The target was the C-terminal domain/subunit of a bacterial methylmalonyl-CoA mutase: MEKKIRVLIAKPGLDGHDRGAKVVSKALRDAGMEVIYTGLRQTPEQIVKAAIQEDVDVIGLSILSGAHMSICKKVLDLMEENGIENIPVFVGGIIPEDDARELKKMGIKEVFGPGTPLSKIVERIKGLFAEV

The starting design was a 93-residue minibinder: SEYREVENENVKRVVEIAREVVKKYSAEELSKNGLPLKIVVNGIEYSVEVNVYERYGKYRIRVIIEDDKNFYFVDMALEDFRAGKPFKIYKAQ

Structure prediction before any mutation:
Amino acid sequence: MEKKIRVLIAKPGLDGHDRGAKVVSKALRDAGMEVIYTGLRQTPEQIVKAAIQEDVDVIGLSILSGAHMSICKKVLDLMEENGIENIPVFVGGIIPEDDARELKKMGIKEVFGPGTPLSKIVERIKGLFAEV
Amino acid sequence: SEYREVENENVKRVVEIAREVVKKYSAEELSKNGLPLKIVVNGIEYSVEVNVYERYGKYRIRVIIEDDKNFYFVDMALEDFRAGKPFKIYKAQ
């Protein structure tokens, strides 16, 4: 049986805007991925717990609030504490270039801005799993 | 760029109204709990979320504004926002 890429999409913190996360989730599903969308205002602890419980291949964080540096650090720290630091984490939202650069240094795989084509997001996630 | 600066009189008025509402809240309150607002200008309802966050040891404010078709935001130093300084409106999409 062919295994689908399982993607967790989460909106951590106090962010109340979910249109972009829903649109991305639909595009990933249309591309043949299995998507678990956690809904709004998940804590980093809830996100990491869900990633373990659902045995996901990828974590996608949608962060528009401006709190992306602290939220991402906490998620990555919790992933390390729980032995899942090998799961790639993608971040989308309103993220200045300086912050995107720093997030990548912290271990975030890729950072997407609000206007990133959906096809680019799909291709980047698929590309991680086409390698030997 | 994935967003651009725009001129929009309705959204400018939305931000000005949000600025007055924000005066009722501390930076700490806004950083802990975000502030959802509904603001109507010229018959158009805007869904607004105000967040305060810290960057390089200073508070910043982000005002996210949506109607049924468009997404806008303002992001600036909280001190400048409270002082009534000019703001730039960015449109995403």

The site consisted mostly of target loops, which supplied L14, D15, H17, L64 to A67, I94, P96, P114 and G115. Target helices added R19, H68, M69 and the acidic D99 and E102. The binder faced this surface mainly with its strands. None of the designs was made or assayed, so all structures and binding effects are predictions.

## Candidate 1: E49S

E49, on the binder's third strand, lay against target H17 and formed a salt bridge with target R41. Serine here was predicted to boost binding, and this candidate became the working design. S49 gave up the bridge but hydrogen-bonded to H17, which suggested that a small polar group suited the histidine. Binder F71 also gained contact with H17, and binder R55 with target M69.

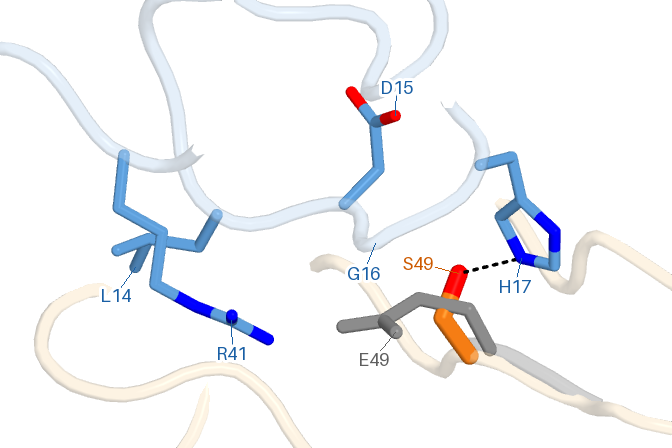
E49S beside target H17 and R41, with the old side chain in gray, the new one in orange and target residues in blue. Dashes in these pictures mark polar contacts in a single prediction; the description keeps to bonds found in a majority of the models.

## Candidate 2: G34K

Lysine replaced G34, a binder loop residue that only grazed target L14. Computed binding went down, and the mutation was dropped. K34 lay against target R41, where the two positive charges probably repelled each other, and binder S49 lost its hydrogen bond to target H17.

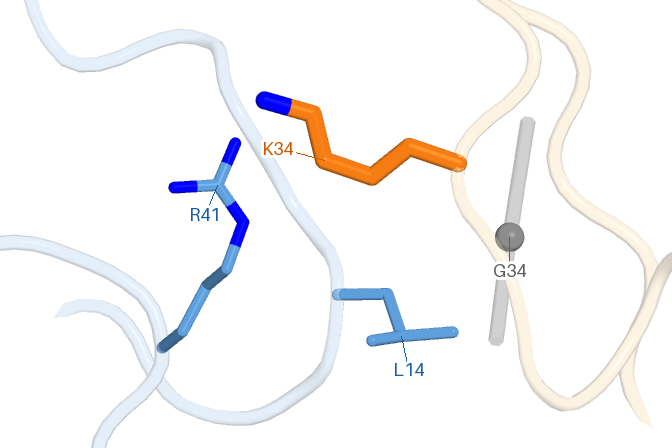
G34K with target L14 and R41.

## Candidate 3: F73V and A92V

F73, on the binder's fifth strand, rested on target I94, while A92, on the sixth, scarcely reached target P114. With valine at both, computed binding stayed about level, and neither was kept. V92 now met P114, but V73 nearly lost I94, so a gain and a loss may have cancelled.

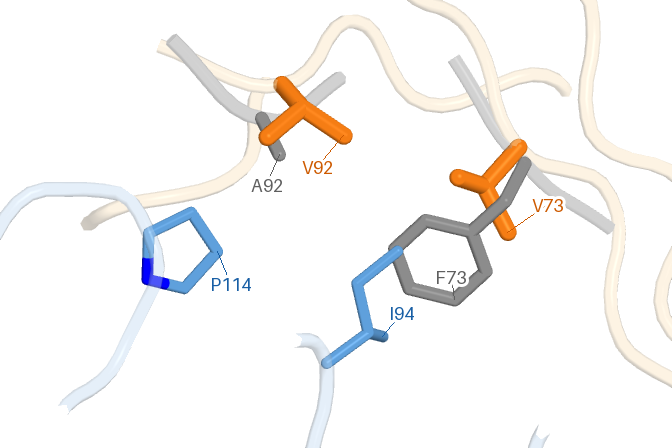
F73V and A92V with target I94 and P114.

## Candidate 4: D68E

Binder loop residue D68, which shared a backbone hydrogen bond with target R19, was lengthened to glutamate. The modelled interface neither improved nor deteriorated, and the working design stood. The bond persisted, as expected of one made through the main chain.

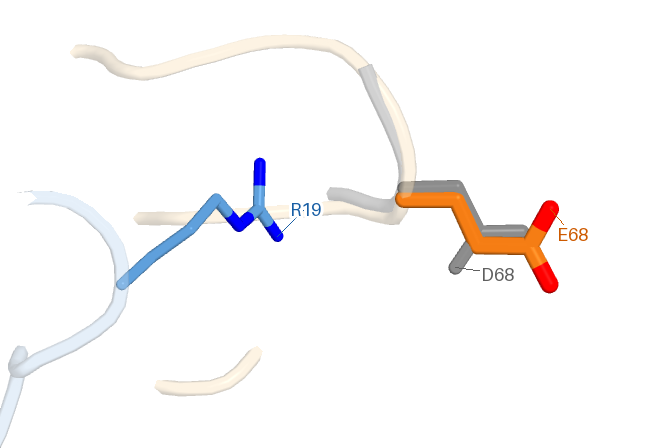
D68E near target R19.

## Candidate 5: D68W

The same aspartate, with its backbone bond to target R19, was next exchanged for tryptophan. Predicted binding hardly moved, and D68 stayed. The bond survived with a bulky, uncharged residue too, implying that the side chain mattered little here.

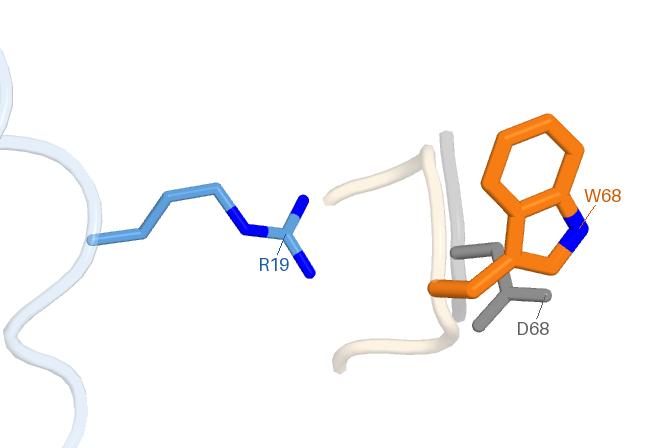
D68W near target R19.

## Candidate 6: R62M

From the binder's fourth strand, R62 hydrogen-bonded to the backbone of target L64 and I94 and touched target S65, G66 and I94. Methionine was predicted to impair binding severely and was rejected. No reliable pose emerged from which to read new contacts. The likely cause was that methionine, although long and flexible, cannot donate arginine's hydrogen bonds to backbone carbonyls.

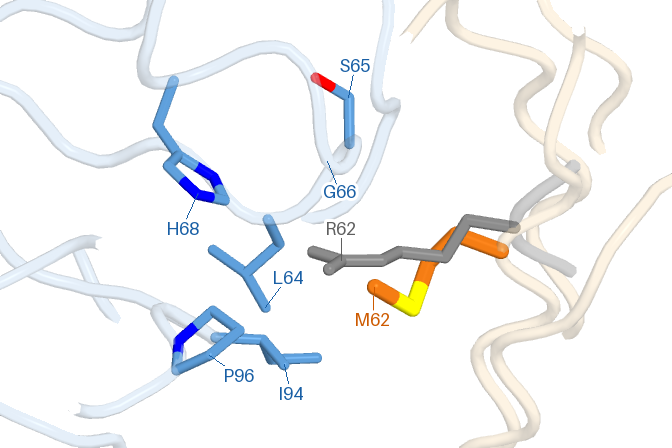
R62M among target L64, S65, G66 and I94.

## Candidate 7: Q93N

The binder's last residue, Q93, which brushed target P114 and G115, was shortened to asparagine. Computed binding was essentially unchanged, so glutamine remained. N93 kept only a faint contact with G115, consistent with a peripheral position.

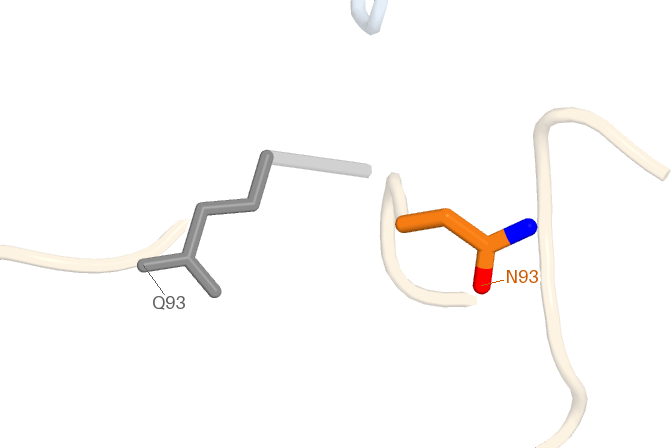
Q93N, with the earlier binder laid onto the new pose and no target residue near enough to draw.

## Candidate 8: E66R

E66, on the binder's fourth strand, made a hydrogen bond to target H17 and a salt bridge with target R19. Reversing its charge was predicted to diminish binding, and glutamate was retained. R66 still touched H17 but brought a positive charge close to R19. Repulsion plausibly unsettled the whole patch, since binder S49 lost its bond to H17, and binder D67 and D68 lost their backbone bonds to R19.

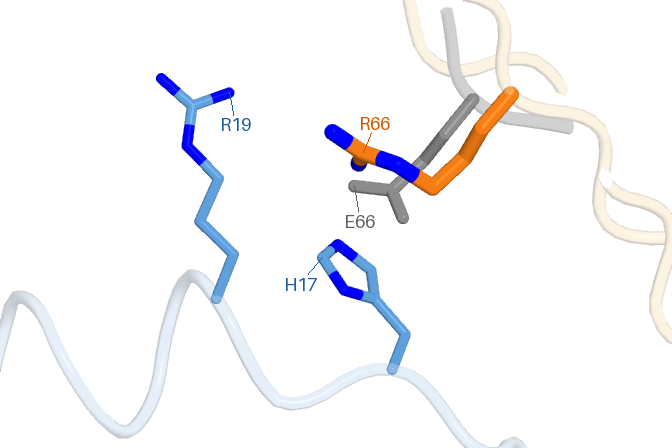
E66R with target H17 and R19.

## Candidate 9: R62D and E66D

Aspartate replaced both binder R62, which held the target backbone at L64 and I94, and binder E66, which engaged target H17 and R19. Computed binding went down steeply, and the pair was discarded. The binder could not be placed with confidence. Given the result of R62M, losing the arginine may have been enough, leaving the effect of E66D unknown.

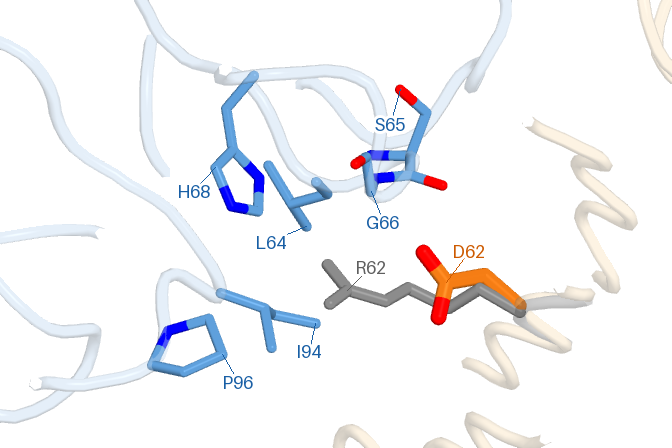
R62D, with the variant laid onto the earlier design's pose, near target L64, S65, G66 and I94.

## Candidate 10: Y53L

Y53, on the binder's third strand, covered target G66 and A67. With leucine in its place the modelled interface deteriorated, so tyrosine stayed. L53 reached the same two residues, but binder R55, R62 and F71 lost contact with target M69, G66 and H17, respectively. A flat ring may have seated the binder better on this stretch of small residues than a branched chain could.

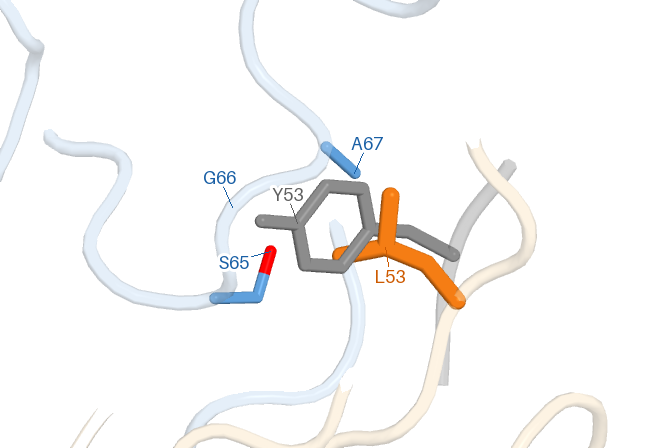
Y53L against target S65, G66 and A67.

## Candidate 11: E2G and A92V

Binder loop residue E2, which lay against target G113 and P114, became glycine, while binder A92, at the fringe of P114, again became valine. The pair was predicted to improve binding, and both entered the working design. G2 made almost no contact, whereas V92 settled against P114. Nonpolar packing on the proline, removal of a nearby charge, or both could have helped, but neither mutation was tried alone.

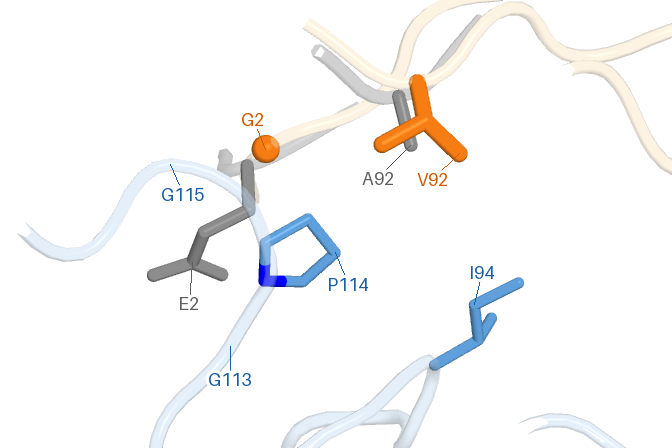
E2G and A92V with target I94, G113, P114 and G115.

## Candidate 12: R55E and R60Y

R55, on the binder's third strand, touched target M69 and formed salt bridges with target D99 and E102; R60, on the fourth, had no consistent target partner. Changing them to glutamate and tyrosine made the modelled interface deteriorate sharply, and neither was carried forward. E55 kept M69 but lost both bridges, binder Y56 lost a hydrogen bond to E102, and Y60 found no steady contact. An acid facing an acidic patch was the likelier cause, although R60Y could have contributed.

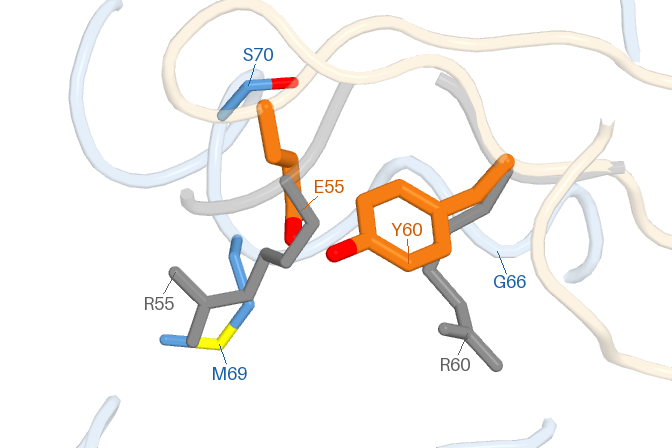
R55E and R60Y, with the earlier binder laid onto the new pose, near target G66, M69 and S70.

## Candidate 13: F71L

On the binder's fifth strand, F71 contacted target H17, L64 and I94. Computed binding went up with leucine, which joined the working design. L71 retained only the L64 contact, so the contacts did not explain the gain. The smaller hydrophobic side chain may simply have fitted more easily.

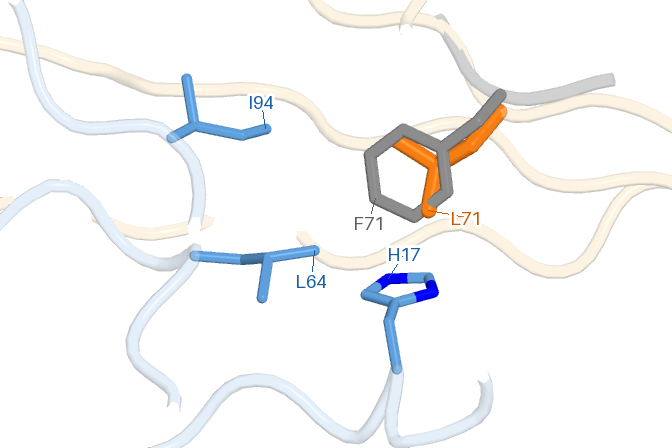
F71L with target H17, L64 and I94.

## Candidate 14: N33F and N51Q

N33, in the binder's second helix, skimmed target L14, and N51, on its third strand, sat against target S65. Phenylalanine and glutamine at these positions were together predicted to impair binding, and both asparagines stayed. F33 still hardly reached L14 and Q51 still met S65, while binder R55 lost contact with target M69. These small changes pointed clearly to neither mutation.

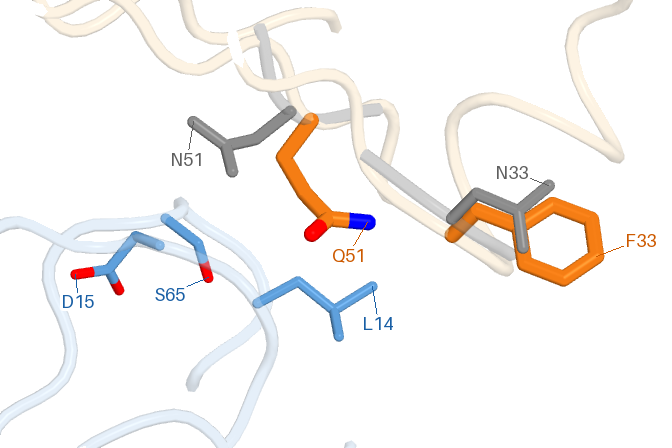
N33F and N51Q with target L14, D15 and S65.

## Candidate 15: G2L and R55H

Leucine replaced binder G2, only marginally in contact with target P114, and histidine replaced binder R55, which touched target M69 and paired with target D99. Computed binding went down, leaving the working design as it was. L2 spread across target G113, P114 and G115, while H55 hydrogen-bonded to D99 but lacked the salt bridge and the M69 contact. The shorter, largely neutral histidine may have been a poor substitute, though bulk at position 2 might also have hurt.

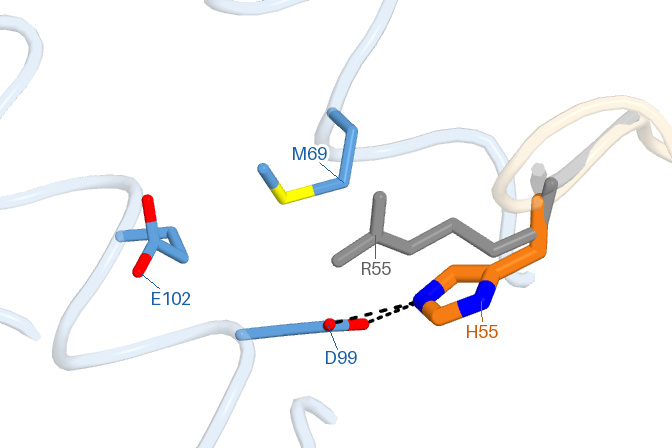
R55H with target M69, D99 and E102.

## Candidate 16: S49D and N51F

Binder S49, hydrogen-bonded to target H17, became aspartate, and binder N51, next to target S65, became phenylalanine. The combination was predicted to diminish binding and was not adopted. D49 preserved the bond, and F51 reached target L14 and D15 as well as S65. A ring beside the charged D15 or the return of an acid at position 49 may have outweighed the added contact.

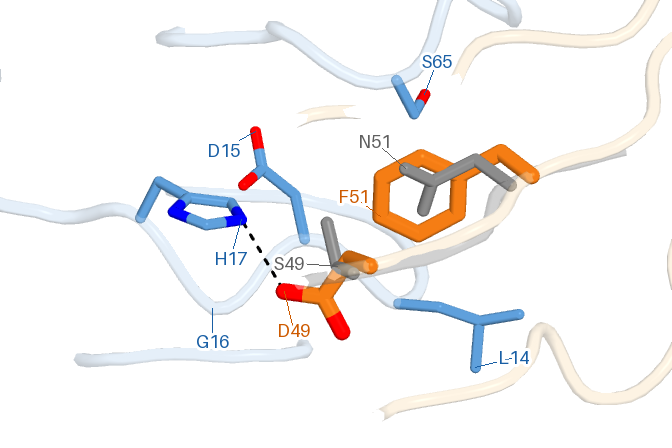
S49D and N51F with target L14, D15, H17 and S65.

## The final design and the target's preferences

The best design was candidate 13, carrying E2G, E49S, F71L and A92V: SGYREVENENVKRVVEIAREVVKKYSAEELSKNGLPLKIVVNGIEYSVSVNVYERYGKYRIRVIIEDDKNLYFVDMALEDFRAGKPFKIYKVQ

It was predicted to bind far better than the starting design, and its interface was modelled with confidence.

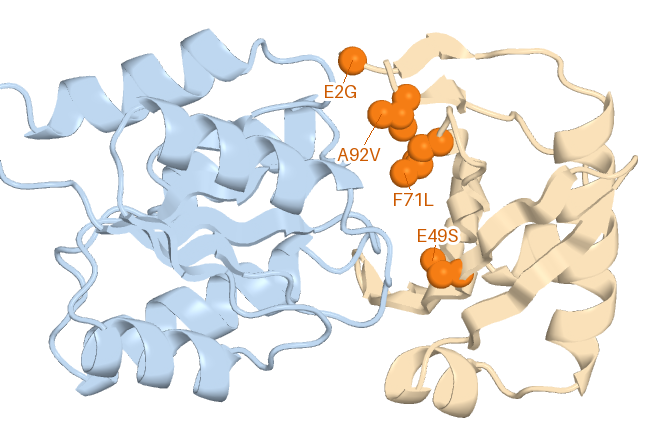
The final complex, with the target in pale blue, the binder in pale orange and the side chains that differ from the start as orange spheres.

The predictions favored a binder with three well-placed charges: arginine at 62 to bond with the target backbone at L64 and I94, arginine at 55 to face target D99 and E102, and glutamate at 66 to meet target H17 and R19. Around these, they favored a small polar serine at 49 beside target H17 and an aromatic ring at 53 over target G66 and A67. Binder I64, L71, F73 and V92 supplied nonpolar contact with target L64, I94 and P114, and leucine was preferred to phenylalanine at 71. The evidence for binder G2, N51, R55, F73 and V92 came only from paired mutations, and I64 was never varied. Binder positions 68 and 93 tolerated the substitutions tried.

The predictions argued against removing binder R62, placing positive charge near target R19 or R41, and turning an acid toward target D99 and E102. Nor did they reward extra contact for its own sake: matching the charge and shape of each patch appeared to matter more.